# Reading the interface of a minibinder for an RBP11-like domain

The starting design is a 90-residue helical minibinder, modelled against a mostly helical surface of the DNA-directed RNA polymerase RBP11-like dimerisation domain-containing protein from Aphidomorpha.

Target sequence: MTELLEDDVNIGPSELDRTFVFEDEGHTLGSLLTYILESFPETDFCAYSIRHPSENKIYLRLKVKNGHTVEDVFKRGFQELNQLLNHVKKTFNKAISTYEDTKATE

Starting binder: SPNLPPSELMLELHALAASLPPAPRKALYSIMLEIYEDYLDENPGYKPLSDEELAHIHGISVEEFREVAVPVRARMRRKRRRRAAARGAQ

In silico complex, binder last:
Amino acid sequence: MTELLEDDVNIGPSELDRTFVFEDEGHTLGSLLTYILESFPETDFCAYSIRHPSENKIYLRLKVKNGHTVEDVFKRGFQELNQLLNHVKKTFNKAISTYEDTKATE
Amino acid sequence: SPNLPPSELMLELHALAASLPPAPRKALYSIMLEIYEDYLDENPGYKPLSDEELAHIHGISVEEFREVAVPVRARMRRKRRRRAAARGAQ
Repeated sequence: MTELLEDDVNIGPSELDRTFVFEDEGHTLGSLLTYILESFPETDFCAYSIRHPSENKIYLRLKVKNGHTVEDVFKRGFQELNQLLNHVKKTFNKAISTYEDTKATE
Repeated sequence: SPNLPPSELMLELHALAASLPPAPRKALYSIMLEIYEDYLDENPGYKPLSDEELAHIHGISVEEFREVAVPVRARMRRKRRRRAAARGAQ
């Protein structure tokens, strides 16, 4: 226990509590990813913020329960977001194609 | 002139959006519009649907649609400029 005292800058352990920075992102990514991550039983806390609106970036803090890591929980949340987006893309594109077929009638 | 009803497929996406709290719901509509804008970029001969047609497909008012669309369209213009700059730098 003594061997870890030297330069621990009193940030929470990166395995359990971490802030992610996303460039060129806003409320769209922040709200969806936060919603997904908050739905997990492993999540203690998840929220995003925009510290400087002119910077066009968001800060997303994720804190997870003991027995898990932020890397694993974040990766799963991002994978679920990608699955959601792929589902939305497929369904929306199919709806556009169906609309155009109905409109053409020939 | 007749209005076209929302497709059965769009009713599925609308139901998903309706199940979300307001902020992620708005985000989902923003994502759908971004997907549509990418579709237009991939299909340059396609005549774009009007805001009224898109609002109808989403099952929301034109006013609500435009509140979502203005920031999305601004973001897509910036993305397109960055893509063009990256291609020009190669």

The binder's first two helices lie along the target helix that carries H87, V88, F92 and I96. Helix 2 and the loop before it reach a second target helix, bearing T28, L32 and Y35, while other binder loops meet target Y99 and E100.

All structures and binding outcomes here are computed, not measured. Each round makes replacements in the incumbent, the best design so far, and they are kept only if the variant improves on it. Residues belong to the binder unless identified as the target's.

## Round 1

Problem: L20A+R82K shortens a leucine in the loop after helix 1 and exchanges basic residues in helix 4. How does the variant compare with the start?

Solution: It is a poorer predicted binder. L20 rests against target Y35 in the incumbent, whereas R82 only grazes target D24. The variant cannot be placed reliably on the target. Losing hydrophobic cover for the tyrosine ring is a plausible cause, though the two replacements are not tested apart.

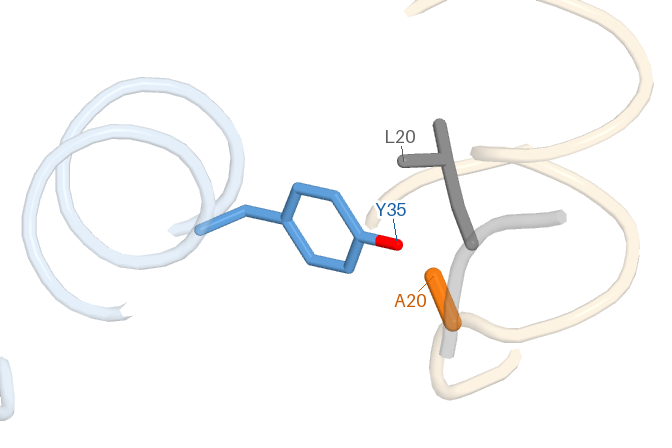
L20A beside target Y35, with the old side chain in gray, the new one in orange and the target's residue in blue. Dashes in these pictures mark polar contacts in a single prediction; a bond that most other predictions lack is treated as absent in the text.

## Round 2

Problem: What happens when L16Q puts a polar amide into helix 1?

Solution: The result is a poorer predicted binder. L16 makes only light contact with target L84 and V88, yet with glutamine there is no dependable model of the complex. Both neighbours are hydrophobic, so the amide may give up water without finding a hydrogen-bond partner.

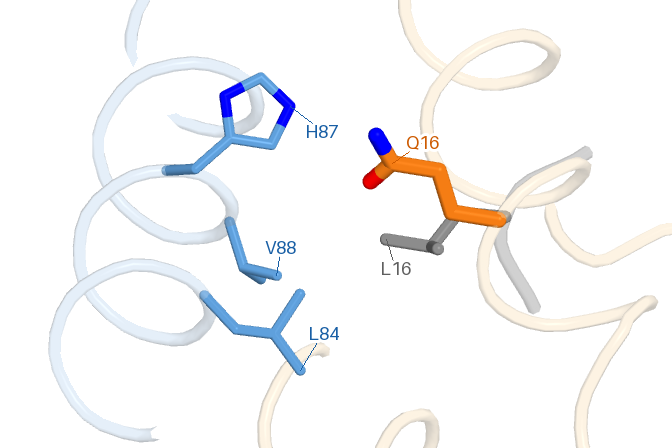
L16Q with target L84, H87 and V88.

## Round 3

Problem: L4K+A27L+L49M alters two loop leucines and enlarges an alanine in helix 2. How does it fare?

Solution: This is a far poorer predicted binder, with an uncertain pose. In the incumbent, L4 and L49 lean on target Y99, and A27 fits against target T28 and L32. Leucine may be too large for a space that suits a methyl group, although the loop replacements could also contribute.

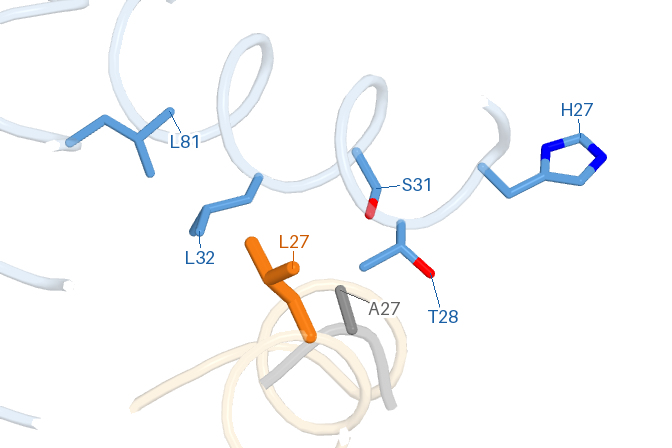
A27L among target H27, T28, S31, L32 and L81.

## Round 4

Problem: Does I31K, which places a positive charge in helix 2, help or hurt?

Solution: It makes a far poorer predicted binder. I31 spans target T28 and L85, touching both target helices, and the lysine variant finds no convincing placement. The likely cost is a charge pushed into a sheltered, largely nonpolar seam.

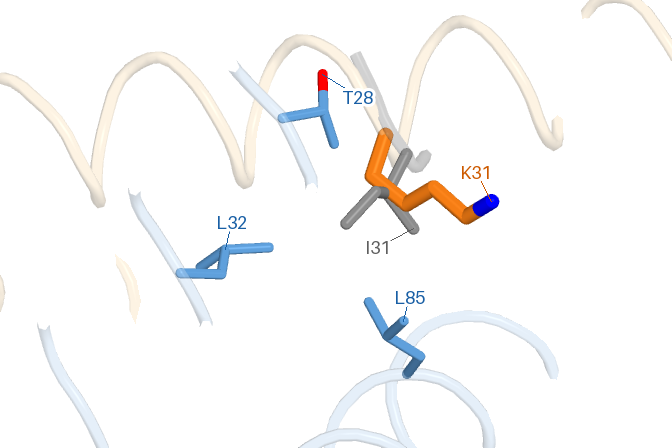
I31K with target T28, L32 and L85.

## Round 5

Problem: A27V adds two methyl groups to a side chain in helix 2. What follows?

Solution: Valine gives a poorer predicted binder. Alanine nestles against target T28 and L32, while the variant's contacts cannot be assigned with confidence. This single replacement suggests that space is tight, although valine's lower preference for helices may matter too.

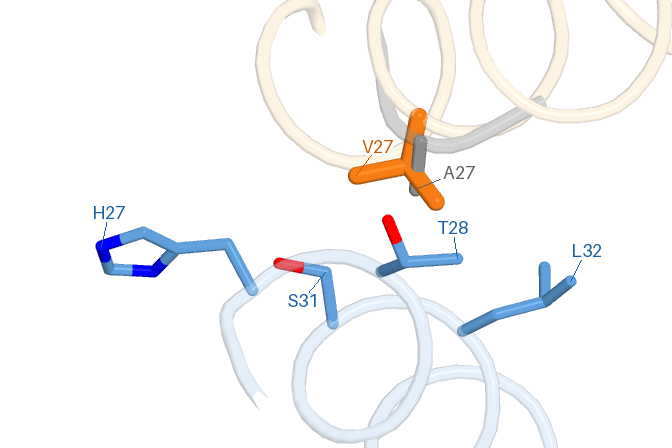
A27V among target H27, T28, S31 and L32.

## Round 6

Problem: What is the effect of E12A+H56A, which trims side chains in helices 1 and 3?

Solution: The pair yields a poorer predicted binder, without a trustworthy pose. E12 forms a hydrogen bond to target H87 that an alanine side chain cannot make. H56 has no consistent partner in the incumbent, so the lost bond is the likelier explanation, though unproven.

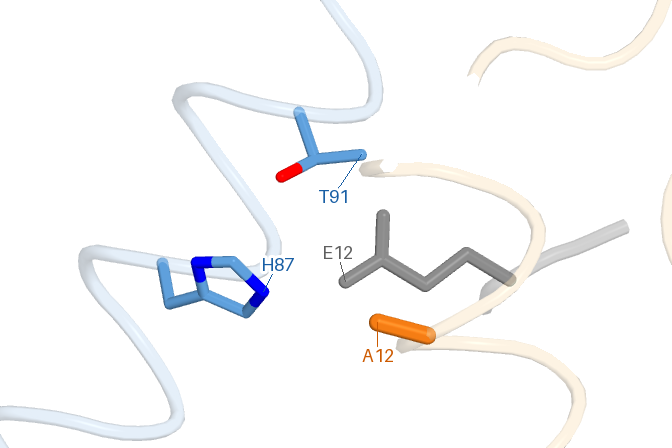
E12A beside target H87 and T91.

## Round 7

Problem: E12D+L16E shortens one acid in helix 1 and introduces another. How does the design respond?

Solution: It becomes a poorer predicted binder, and its placement is unresolved. Aspartate may fall short of target H87, which glutamate reaches. L16E also sets a charge near target L84 and V88, where round 2 suggests that polarity is unwelcome. The starting design remains the incumbent.

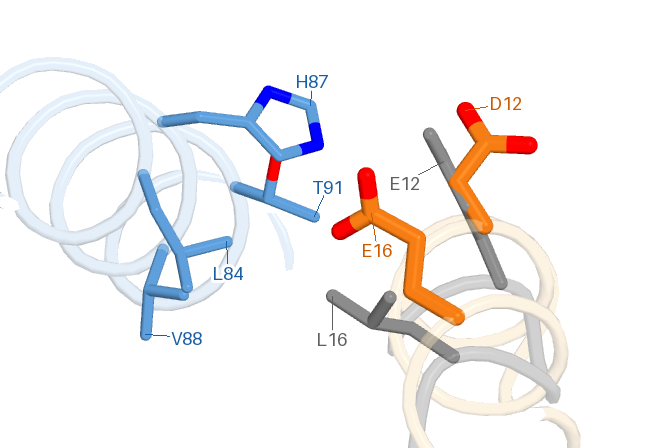
E12D+L16E with target L84, H87, V88 and T91.

## Round 8

Problem: How does L9Y+A27L, adding bulk to helices 1 and 2, compare with the incumbent?

Solution: It is a far poorer predicted binder. L9 lies against target K94 and A95, and A27 against target T28 and L32, but the variant has no reliable arrangement. Both variants containing A27L lose heavily, which fits crowding there without ruling out harm from L9Y.

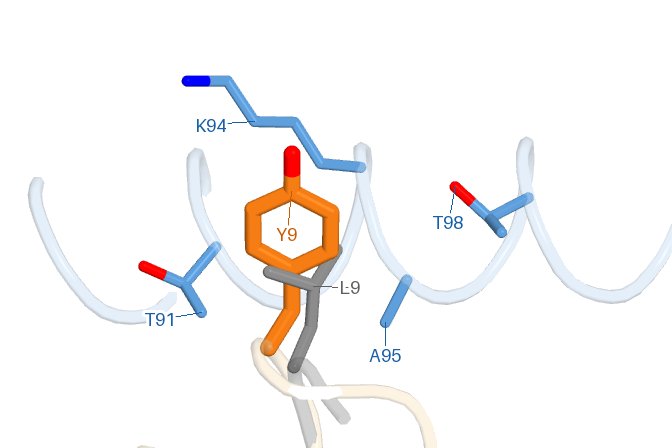
L9Y with target T91, K94, A95 and T98.

## Round 9

Problem: Y39K exchanges an aromatic ring in helix 2 for a flexible, charged chain. What is the outcome?

Solution: The variant is a far better predicted binder and becomes the incumbent. Y39 presses against target I96, whereas K39 merely brushes target I96 and E100. Meanwhile, I57 gains contact with target I96. Removing the ring may let helix 3 settle closer, and lysine may benefit from the nearby acid, but its own faint contacts hardly explain so large a gain.

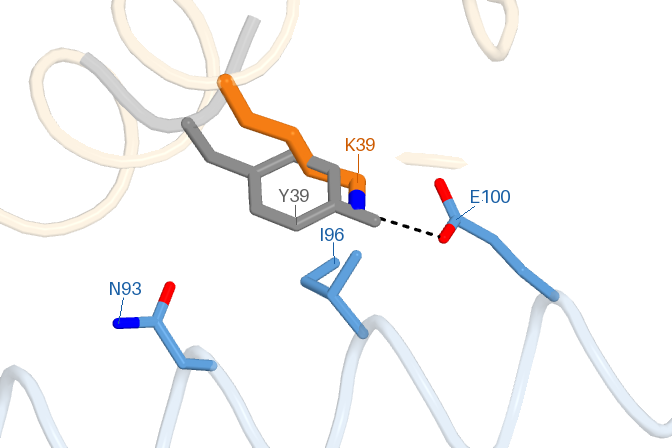
Y39K near target N93, I96 and E100.

## Round 10

Problem: What does Y46K+L49M+E53Y do, with two replacements in the loop after helix 2 and one in helix 3?

Solution: It produces a better predicted binder, and all three replacements enter the incumbent. M49 reaches target I96, Y99 and E100, where leucine meets only the tyrosine. Target Y99 also gains contact with M10 and hydrogen bonds to the backbone of P5 and S7.

These gains apparently outweigh several losses. K46 gives up Y46's hydrogen bond to target E100, and I57 leaves target I96. Y53 still touches target Y99 but lacks glutamate's hydrogen bond to it and salt bridge to target K103. No single replacement can take the credit.

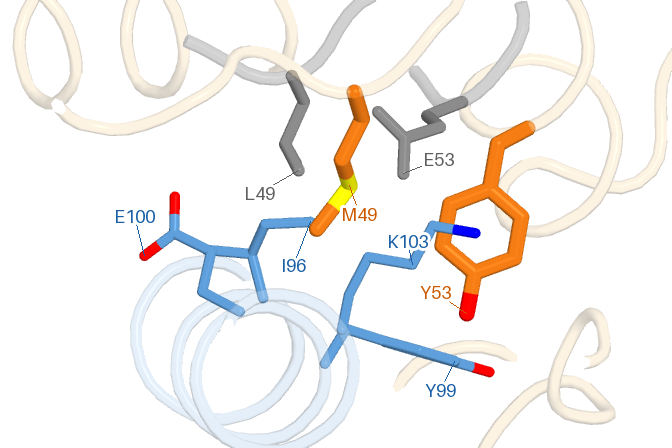
L49M+E53Y with target I96, Y99, E100 and K103.

## Round 11

Problem: A27Q+Y36I+K39H changes three positions along helix 2. Where does it stand?

Solution: It is a far poorer predicted binder, lacking a credible pose. The incumbent sets A27 against target T28 and L32, Y36 against target F92, and K39 against target I96. Another larger residue at position 27 fits the crowding interpretation, though losing the aromatic pairing at position 36 could also hurt.

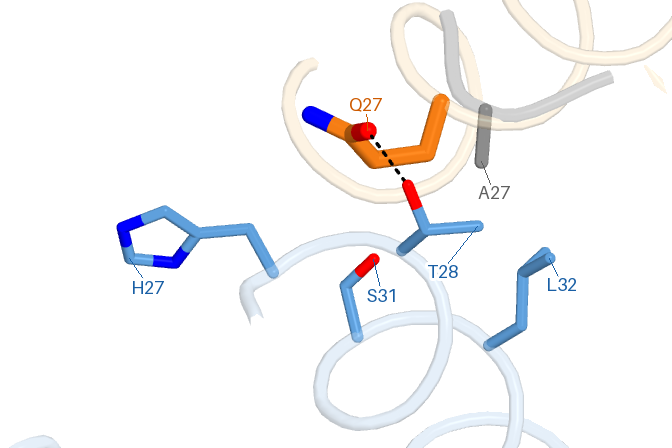
A27Q among target H27, T28, S31 and L32.

## Round 12

Problem: S1P+P5R+I35N alters the N-terminal loop and puts an amide in helix 2. What results?

Solution: A far poorer predicted binder results. P1 loses serine's hydrogen bonds to target E106, and R5 only skims target Y99, without P5's backbone bond. N35 retains contact with target K89 and forms a hydrogen bond to target N93, but loses isoleucine's contact with target F92. The new polar bond seems unable to repay these combined losses.

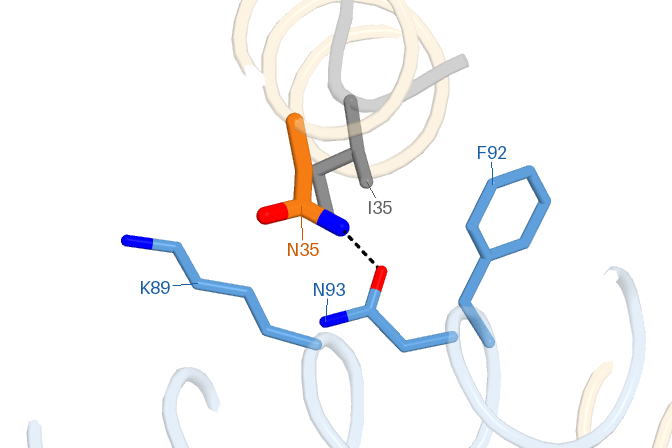
I35N with target K89, F92 and N93.

## Round 13

Problem: L9H+Y53E brings histidine into helix 1 and returns glutamate to helix 3. How does the pair perform?

Solution: It gives a better predicted binder, which takes over as incumbent. H9 touches target T91, K94 and A95, just as leucine does. E53 recovers its hydrogen bond to target Y99 and salt bridge to target K103, a plausible source of the gain, though not an isolated one. Elsewhere, S7, E12 and L28 gain contact with target T98, T91 and V88 respectively, while S1 loosens from target E106 and the backbone bonds to target Y99 disappear.

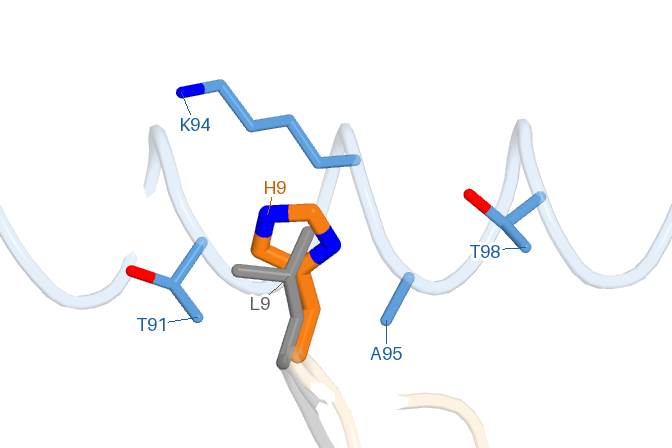
L9H with target T91, K94, A95 and T98.

## Round 14

Problem: What does S1P do by itself at the binder's N-terminus?

Solution: The variant is about as good a predicted binder as the incumbent, which stays. S1 now scarcely reaches target Y99 and E106, and proline has no lasting partner. This hints that the loss in round 12 comes from P5R or I35N, although S1 is more engaged in that earlier incumbent.

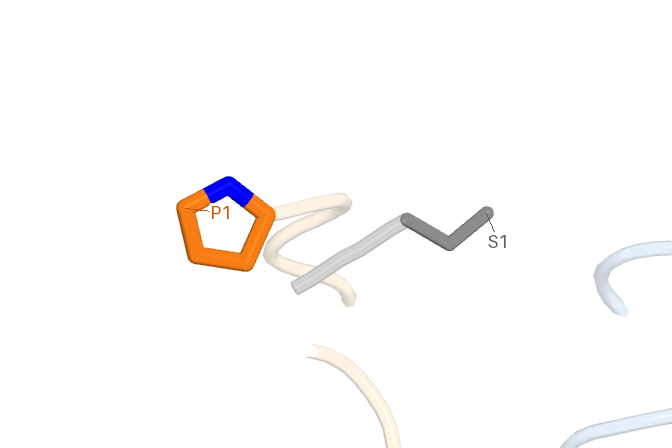
S1P, with the old binder laid onto the new pose and no target residue near enough to draw.

## Round 15

Problem: I31V+M32V places smaller hydrophobic residues side by side in helix 2. How does it compare?

Solution: It is a poorer predicted binder. V31 keeps target L85 but no longer reaches target T28, while V32 still meets target F92. H9, I35 and M49 also lose contact with target T91, F92 and E100 respectively. The shorter chains probably underfill the interface, so hydrophobic character alone seems insufficient.

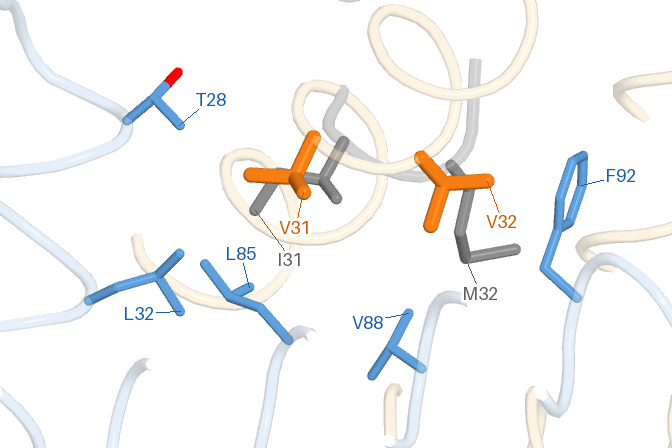
I31V+M32V with target T28, L32, L85, V88 and F92.

## Round 16

Problem: What comes of S1W+E12Y+S30Q, enlarging residues at the N-terminus and in helices 1 and 2?

Solution: Together they make a poorer predicted binder. W1 loses serine's faint contacts. Y12 preserves the hydrogen bond to target H87 and shifts its packing from target T91 to that histidine, while Q30 turns a glancing contact with target T28 into a hydrogen bond. However, L16 leaves target L84, M49 leaves target I96, and Y36 moves from target F92 to target I96. Disturbed hydrophobic packing may outweigh the added bond.

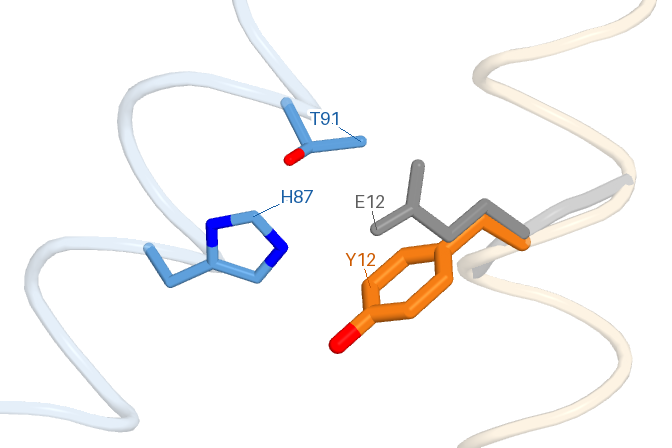
E12Y beside target H87 and T91.

## Round 17

Problem: E8A+L20M+M49L removes a charge from helix 1 and swaps hydrophobic residues in two loops. What is the net effect?

Solution: The result is a comparable predicted binder, so the incumbent holds. Neither residue at position 8 engages the target consistently. M20 keeps target Y35 and adds target L32, while L49 keeps target I96 and Y99 but drops target E100. Y36 also gains target I96. These shifts may cancel, or each may matter little.

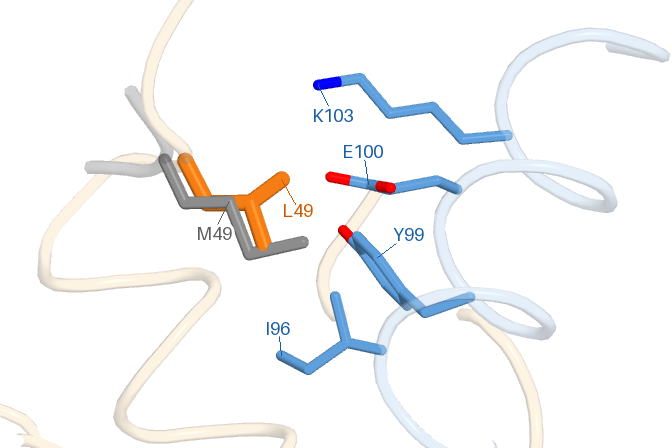
M49L with target I96, Y99, E100 and K103.

## Round 18

Problem: How does L20Y, an aromatic replacement in the loop after helix 1, fare?

Solution: It is neither a clearly better nor a clearly poorer predicted binder, and is not kept. Y20 maintains leucine's contact with target Y35 and also reaches target L84, while L28 shifts from target V88 to target L32. The site appears to have room for a ring without rewarding it.

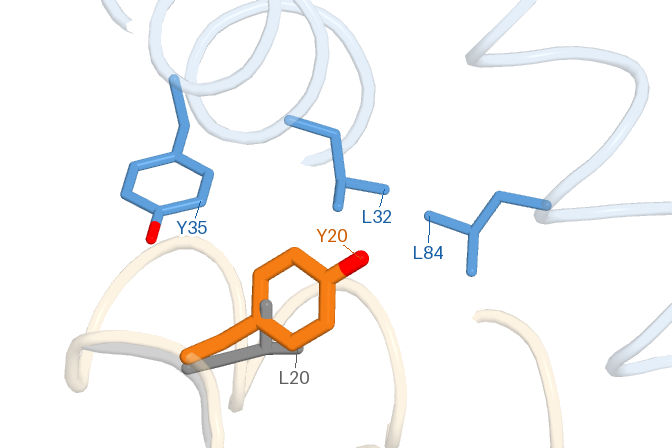
L20Y with target L32, Y35 and L84.

## The resulting design

The best design is the incumbent from round 13. It carries L9H+Y39K+Y46K+L49M and is a far better predicted binder than the start.

Final binder: SPNLPPSEHMLELHALAASLPPAPRKALYSIMLEIYEDKLDENPGKKPMSDEELAHIHGISVEEFREVAVPVRARMRRKRRRRAAARGAQ

Its interface is modelled with confidence. In this structure K46 forms a salt bridge with target E100, absent in round 10, and I57 lies against target F92, I96 and Y99.

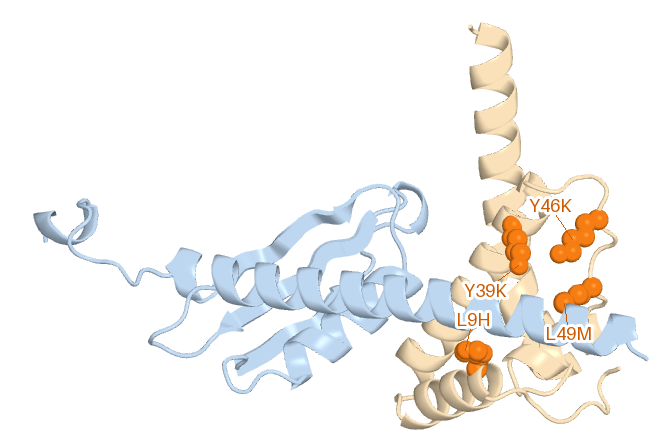
The whole final complex, with the target in pale blue, the binder in pale orange and side chains that differ from the start as orange spheres.

## What this target wants from a binder

The predictions favor a closely fitted hydrophobic core. L13, L28, M32, I35 and Y36 cover the patch around target V88 and F92, though none is tested alone. The clearest evidence supports leucine at position 16, alanine at 27 and isoleucine at 31. Position 20 accepts leucine, methionine or tyrosine beside target Y35.

Around this core, the predictions favor glutamate at position 12 for target H87 and at 53 for target Y99 and K103, with methionine or leucine at 49, although these preferences come from combined replacements. Lysine is strongly preferred to tyrosine at 39. Lysine at 46 complements target E100, but its separate value is unknown.

The models argue against enlarging position 27, putting polar or charged groups at 16 or 31, and shortening core side chains. Variants that gain a hydrogen bond while giving up hydrophobic packing are also poorer predicted binders.